# Editing a nanobody against a flavodoxin-like protein

## The starting design

The starting design was a 123-residue nanobody set against a helix and neighbouring loops of a flavodoxin-like domain-containing protein from Thermodesulfobacterium. All structures and outcomes here were computed, and none was measured in an experiment.

Target: MEVFYFTYTGFSEVVAREISSFLGAKPKKIETYRWPYFFWLFLSFIPYFPVKSWFEPPQEEKILVCFPKWTFNCPPVTYFLRKIRCKHLFLLVCYKGWGEDHYRKIYRSLGLTIAENVEIFFINQKTWQKDLSKIIEIFRGDDYASSRGIRPA

Starting nanobody: QVQLQESGGGLVQAGDSLRLSCAASGRPLSRLYMGWFRQAPGKEREFVAASSRSGESVDSVKGRFTISRNNAKNTVYLQMNSLKPEDTAVYYCVAIEPPGDDDDPDGAAIAYWGQGTQVTVSS

Predicted structure:
Amino acid sequence: MEVFYFTYTGFSEVVAREISSFLGAKPKKIETYRWPYFFWLFLSFIPYFPVKSWFEPPQEEKILVCFPKWTFNCPPVTYFLRKIRCKHLFLLVCYKGWGEDHYRKIYRSLGLTIAENVEIFFINQKTWQKDLSKIIEIFRGDDYASSRGIRPA
Amino acid sequence: QVQLQESGGGLVQAGDSLRLSCAASGRPLSRLYMGWFRQAPGKEREFVAASSRSGESVDSVKGRFTISRNNAKNTVYLQMNSLKPEDTAVYYCVAIEPPGDDDDPDGAAIAYWGQGTQVTVSS
Repeated sequence: MEVFYFTYTGFSEVVAREISSFLGAKPKKIETYRWPYFFWLFLSFIPYFPVKSWFEPPQEEKILVCFPKWTFNCPPVTYFLRKIRCKHLFLLVCYKGWGEDHYRKIYRSLGLTIAENVEIFFINQKTWQKDLSKIIEIFRGDDYASSRGIRPA
Repeated sequence: QVQLQESGGGLVQAGDSLRLSCAASGRPLSRLYMGWFRQAPGKEREFVAASSRSGESVDSVKGRFTISRNNAKNTVYLQMNSLKPEDTAVYYCVAIEPPGDDDDPDGAAIAYWGQGTQVTVSS
């Protein structure tokens, strides 16, 4: 499984490095412009709006992307997803405990245009170690073939 | 708590100019990020322009629209020039009290929206 991440504050990188250590993978950064906070804030209100990003081309059929929940859209990640194809897409969304229904709708819709299977997990910043441990237990099992583990948030 | 009241919308001809106003209350404008969004019938809400607390600005309309502030009147403006029929929409003012610089851009829980003002540009 390949692991990609986008981060603004560094928190999504912490989560990405932890899951990559478990998976025996090298975390790969998604880079973008160095724009002011307020510009990203206002662009994040626009669902599906991509902003160009730079990344190593994915080569595996299973792709995990770890990124922060911005208002309604994380534009560099939206660009990344529009540029890739895979069989299984796993999204780890780092958030503060709200807005998951709206994010799930947007990114499930987008993910199903580029992957056969999409699983979305939410990691609350306050409880991130516990949330990540549950996701790791799913990956240790055979839950890739069934929904016997943690259901997507 | 921030309250926003928009004004200045109306019916204009293509090529005309129009200025929208957004009066804020409850917080000094100097503490707020301010922005304008618009929504045309059958379309999703889209970003138009934004202003940082220090007055830096960005827009999505190739410089035709300019956001500005009057801190003494606690009011933000959208100057719209060279209007086109595709600019027809309801225009919304938004105010965001920014979190600390070490936070991700997530404004949904902390954004205050105006009621909107209609702008109609006829050919």

Numbering is sequential along each chain, with no antibody scheme applied.

The target helix presented Tyr37, Phe38, Phe39, Leu41, Phe42 and Phe45. The nanobody covered this hydrophobic face with residues from all three CDR loops and its framework Phe37, Phe47 and Trp113. Its acidic CDR3 also reached the target loops around Tyr8, Trp70 and Lys96. Each step edited the nanobody, starting from the best design so far and being compared with it.

## Step 1: Met34Ile/Ser51Phe/Pro99Tyr/Gly107Leu

Met34, Ser51 and Pro99 only grazed target Phe42, Phe38 and Tyr37, respectively, while the Gly107 backbone hydrogen-bonded to target Thr71. Computed binding went down sharply, and the edits were dropped. No reliable pose remained. Leucine may have distorted the backbone at 107, but no single edit could be blamed.

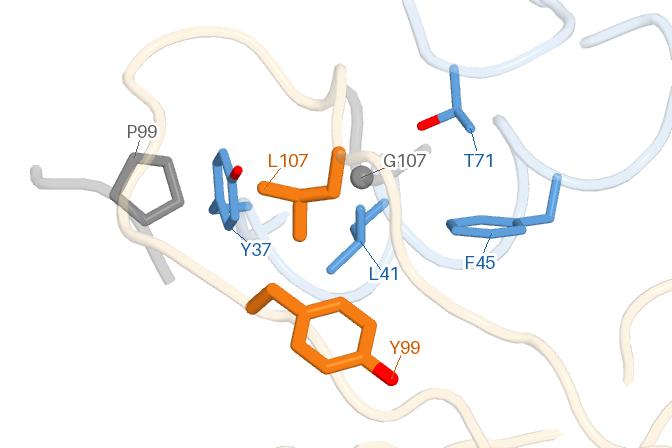
Gly107Leu and Pro99Tyr, with old side chains gray, new ones orange, and target Tyr37, Leu41, Phe45 and Thr71 blue. Here and below, any dashes link polar atoms that lie close in one sampled model; the text goes by what most predictions agree on, which may be fewer bonds.

## Step 2: Asp101Asn

Asp101 in CDR3 lightly brushed target Tyr8. The variant was less likely to bind, by the model, and was set aside. Asn101 made no consistent target contact. The negative charge may have mattered, though so faint a contact explained little.

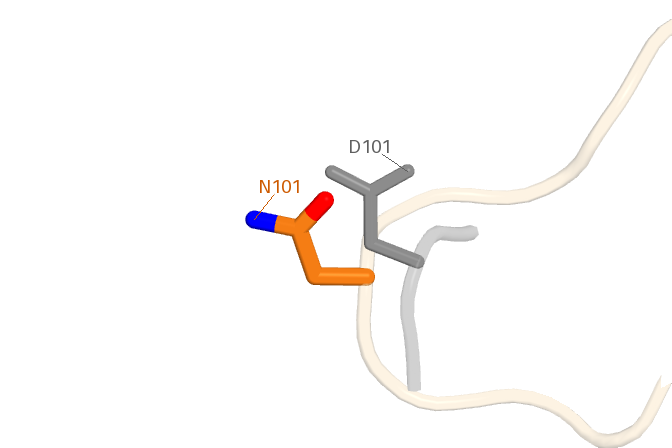
Asp101Asn, with no target residue near enough to draw.

## Step 3: Pro105Ile

Pro105 nestled among target Tyr8, Tyr37, Trp40, Leu41 and Trp70, with a backbone-to-backbone hydrogen bond to Thr71. The modelled interface deteriorated severely, so proline stayed. The variant could not be placed with confidence. With the rest of CDR3 unchanged, the rigid ring perhaps helped hold the loop's shape.

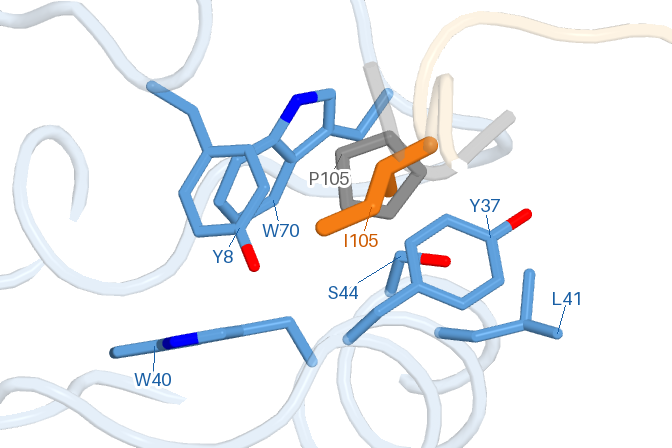
Pro105Ile among target Tyr8, Tyr37, Trp40, Leu41 and Trp70.

## Step 4: Asp104Ile

Asp104 lay against target Pro68 and Trp70, hydrogen-bonding to Trp70 and, through its backbone, to target Tyr37. Computed binding fell steeply, and the edit was discarded. No dependable pose emerged. In this version of the loop, isoleucine probably could not compensate for losing the polar side chain.

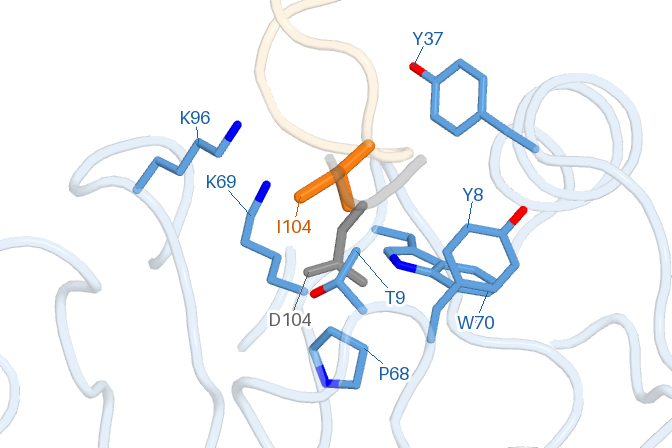
Asp104Ile near target Tyr37, Pro68, Lys69, Trp70 and Lys96.

## Step 5: Asp101Glu/Asp103Ser/Asp106Phe/Gly107Val

Asp103 and Asp106 formed salt bridges with target Lys96 and Lys69, respectively, and Asp106 also touched target Trp70. Asp101 grazed target Tyr8, and Gly107 hydrogen-bonded to target Thr71. By the model, this variant was far less likely to bind, and it was dropped. Its position was uncertain. Removing both salt bridges was a plausible cause, as was restricting the backbone at 107.

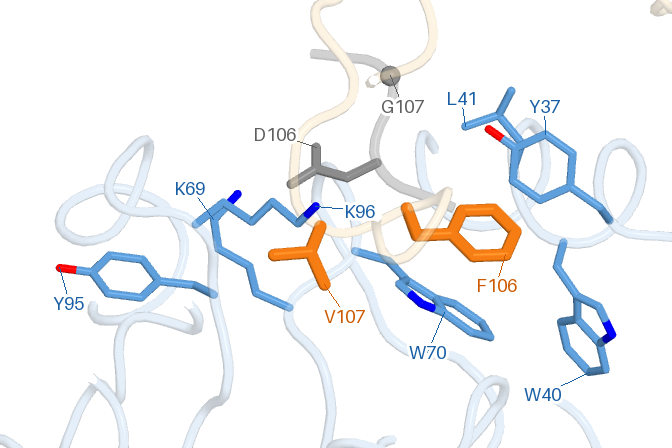
Asp106Phe and Gly107Val near target Leu41, Lys69, Trp70 and Lys96.

## Step 6: Tyr33Gly

Tyr33 in CDR1 rested on target Tyr37, Phe38, Leu41 and Phe42. A large drop in computed binding followed, and tyrosine was retained. The model found no convincing arrangement, probably because glycine left a gap where the ring had covered the helix.

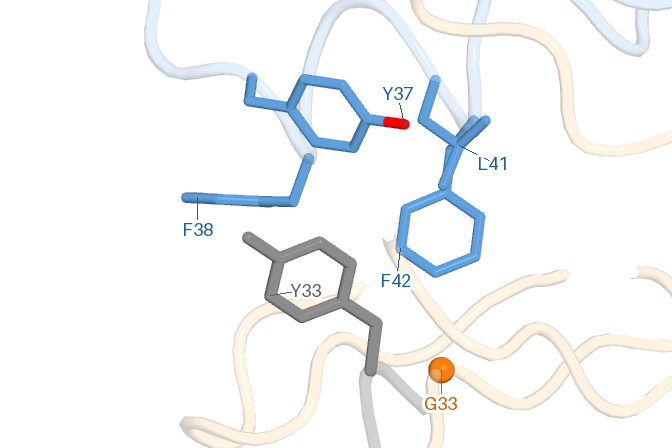
Tyr33Gly facing target Tyr37, Phe38, Leu41 and Phe42.

## Step 7: Ala50Tyr

Ala50 in CDR2 sat against target Phe38 and Phe42. The modelled interface deteriorated greatly, so alanine remained. No trustworthy pose was obtained. A space suited to a methyl group was probably too tight for tyrosine, even among aromatic neighbours.

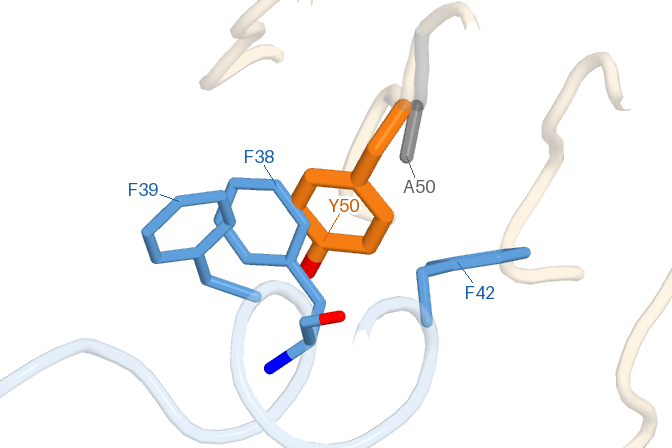
Ala50Tyr laid onto the earlier design's pose, beside target Phe38, Phe39 and Phe42.

## Step 8: Val58Thr/Pro99Ser/Asp104Ile/Pro105Ile

Val58 in CDR2 touched target Phe38 and Phe39, and Pro99 skimmed target Tyr37. Asp104 and Pro105 held their original contacts around target Tyr37 and Trp70. Computed binding went up, making this the best design so far.

Thr58 kept valine's partners, while Ser99 had no lasting contact. Ile105 preserved most of proline's packing and the backbone bond to target Thr71. Ile104 now lay against target Cys94, Tyr95, Lys96 and Gln125. Binder Asp102 took over the salt bridge to target Lys96 from binder Asp103, which instead hydrogen-bonded to target Thr7. Binder Asp106 lost contact with target Trp70.

Each isoleucine had been very damaging alone, so the combination apparently allowed a different loop arrangement. The contributions of the four edits could not be separated.

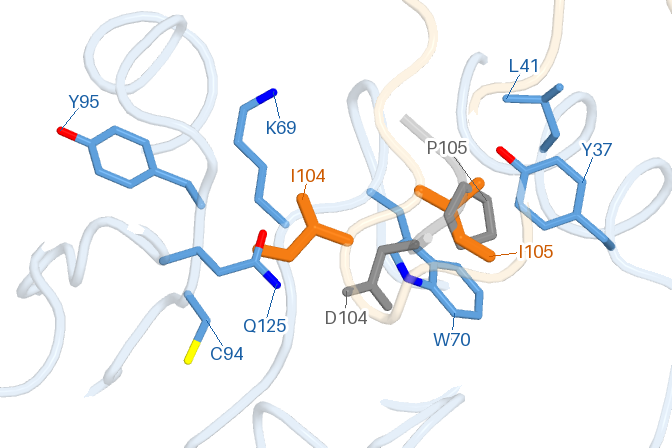
Asp104Ile and Pro105Ile with target Tyr37, Leu41, Trp70, Cys94, Tyr95 and Gln125.

## Step 9: Ser51Ile

Ser51 in CDR2 made only glancing contact with target Phe38. The edit left the nanobody less likely to bind, by the model, and was not kept. Ile51 remained just as marginal, while neighbouring Ala50 lost its packing against target Phe38. The bulkier side chain may have nudged CDR2 out of position.

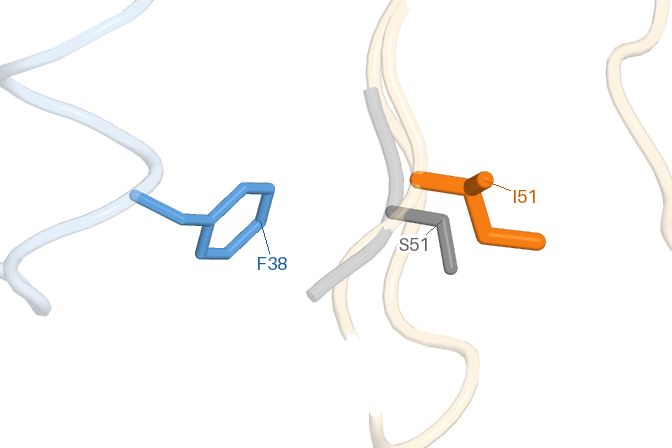
Ser51Ile beside target Phe38.

## Step 10: Ala109Lys

Ala109 in CDR3 leaned on target Trp98. The modelled interface improved, and the edit was carried forward. Lys109 still touched that tryptophan, while binder Phe47 lost contact with target Ile46. Lysine's long chain and positive charge can both suit an aromatic ring, which might explain the gain.

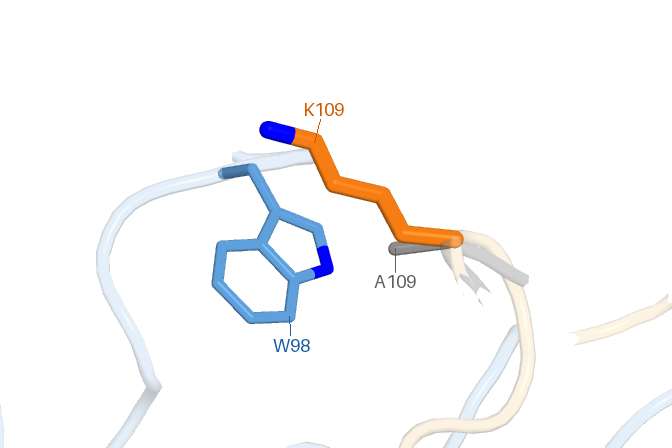
Ala109Lys beside target Trp98.

## Step 11: Met34Phe/Ala50Asp/Ile96Met/Asp101Tyr

Met34 grazed target Phe42, Ala50 met target Phe38 and Phe42, and Ile96 pressed against target Leu41, Phe42 and Phe45. Asp101 by now rested on target Tyr37. Computed binding dropped heavily, and all four edits were discarded. The pose could not be established. Burying a charge at position 50 among phenylalanines was one likely cause, though it was not tested alone.

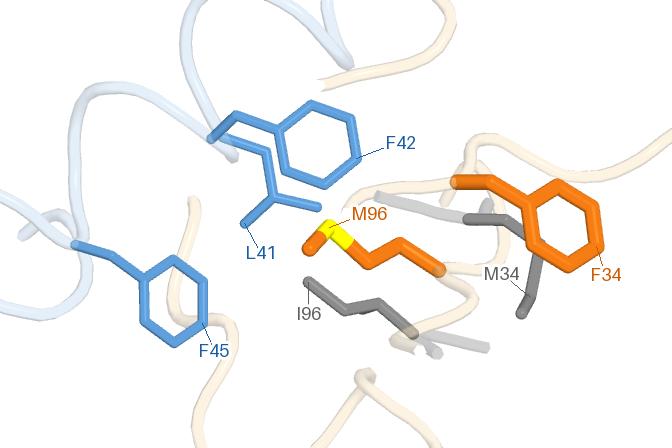
Ile96Met and Met34Phe with target Leu41, Phe42 and Phe45.

## Step 12: Met34Trp

Met34 in CDR1 scarcely reached target Phe42. Computed binding was essentially unchanged, and methionine stayed. Trp34 made the same faint contact, suggesting that this side chain pointed mostly away from the interface.

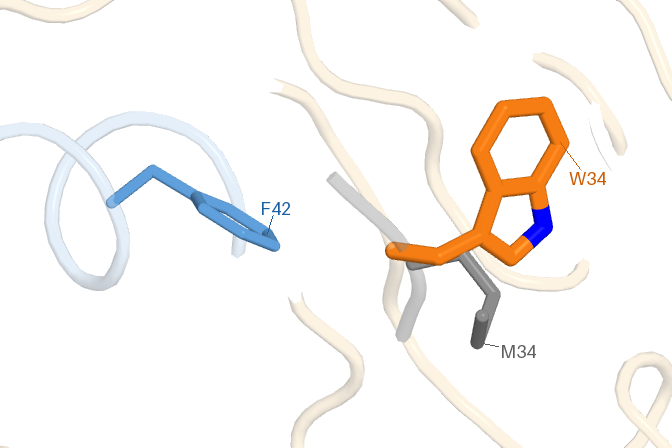
Met34Trp near target Phe42.

## Step 13: Tyr33Glu/Ala50Pro/Ser57Pro/Asp101Trp

Tyr33 and Ala50 covered the target helix around Phe38 and Phe42, Ser57 brushed target Phe38, and Asp101 touched target Tyr37. The variant was much less likely to bind, by the model, and was dropped.

Glu33 and Pro50 held only target Phe38, and Pro57 had no stable contact. Binder Glu56 and Thr58 lost their packing on the helix. Trp101 reached target Tyr8 and Tyr37, but the lost hydrophobic coverage probably outweighed any gain there.

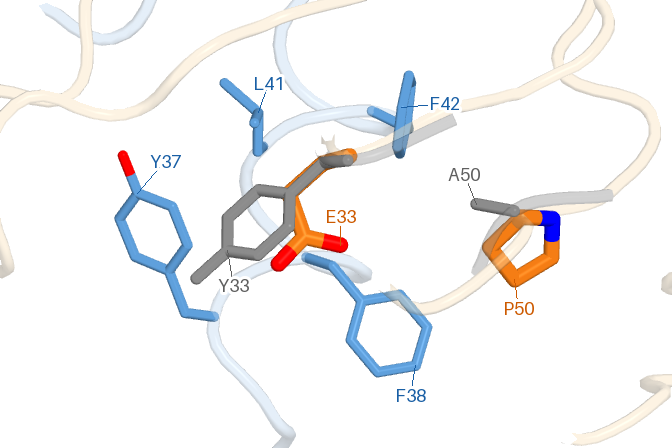
Tyr33Glu and Ala50Pro facing target Tyr37, Phe38, Leu41 and Phe42.

## Step 14: Ser52Asp

Ser52 in CDR2 lay against target Phe38. Computed binding rose, and the variant became the best design so far. Asp52 kept the same partner, while binder Ala108 lost contact with target Phe72. These contacts did not explain the improvement.

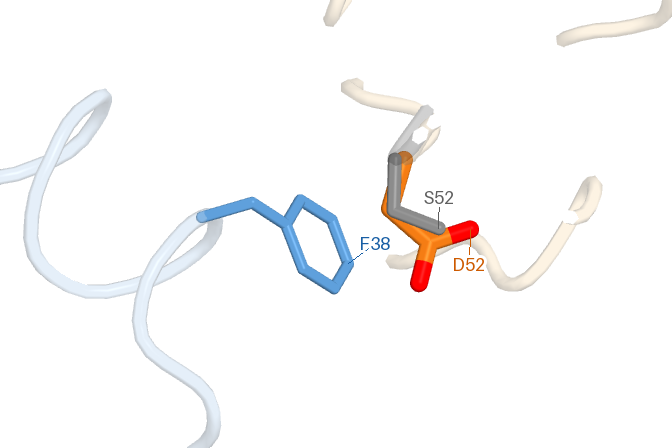
Ser52Asp beside target Phe38.

## Step 15: Ala111His

Ala111, near the end of CDR3, touched target Phe45. The modelled interface deteriorated, so alanine was retained. His111 met the same ring and gained no other partner. Its greater size and polarity may have suited this hydrophobic spot less well.

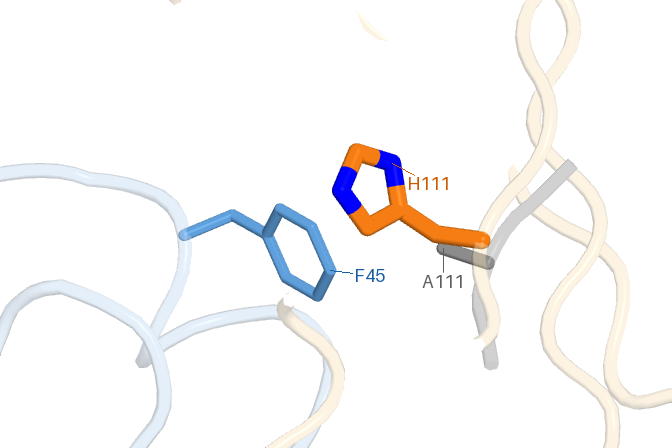
Ala111His beside target Phe45.

## The resulting design

The overall best came from step 14 and carried Ser52Asp/Val58Thr/Pro99Ser/Asp104Ile/Pro105Ile/Ala109Lys. By the model, it was far more likely to bind than the starting design, and its interface was predicted with confidence.

Final nanobody: QVQLQESGGGLVQAGDSLRLSCAASGRPLSRLYMGWFRQAPGKEREFVAASDRSGESTDSVKGRFTISRNNAKNTVYLQMNSLKPEDTAVYYCVAIEPSGDDDIIDGAKIAYWGQGTQVTVSS

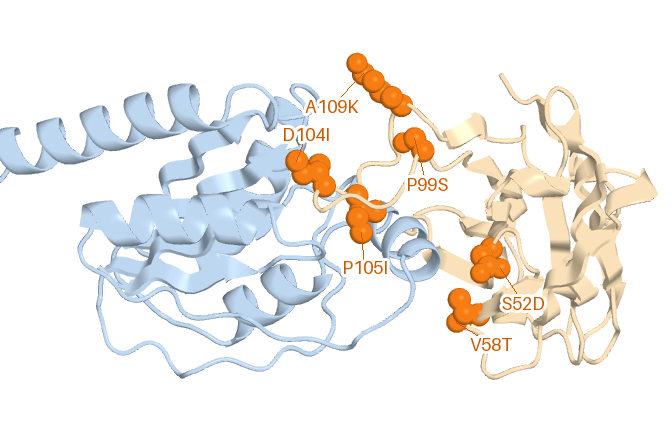
The whole final complex, with the target pale blue, the nanobody pale orange, and side chains that differ from the start as orange spheres.

## What this target wants from a binder

On the target helix, the predictions favored close hydrophobic coverage. The nanobody supplied it with aromatic Tyr33, Phe37, Phe47 and Trp113, aliphatic Val94 and Ile96, and small Ala50 and Ala111. Its polar Asp52 and Thr58 were accommodated beside target Phe38.

At the target loops, they favored a CDR3 mixing acidic and hydrophobic side chains. Binder Asp102 and Asp106 paired with target Lys96 and Lys69, while binder Asp103 hydrogen-bonded along target Thr7 to Ser12. Isoleucines at binder positions 104 and 105 were favored only in the combination that included Thr58 and Ser99. The backbones of binder residues 105 and 107 held target Thr71, and lysine was preferred to alanine at 109, beside target Trp98.

The predictions argued against removing the binder's ring at 33, placing tyrosine at 50, isoleucine at 51, asparagine at 101 or histidine at 111, and introducing isoleucine at 104 or 105 alone. Replacing binder Gly107 or the salt-bridging aspartates also looked risky, though that evidence came only from combined edits.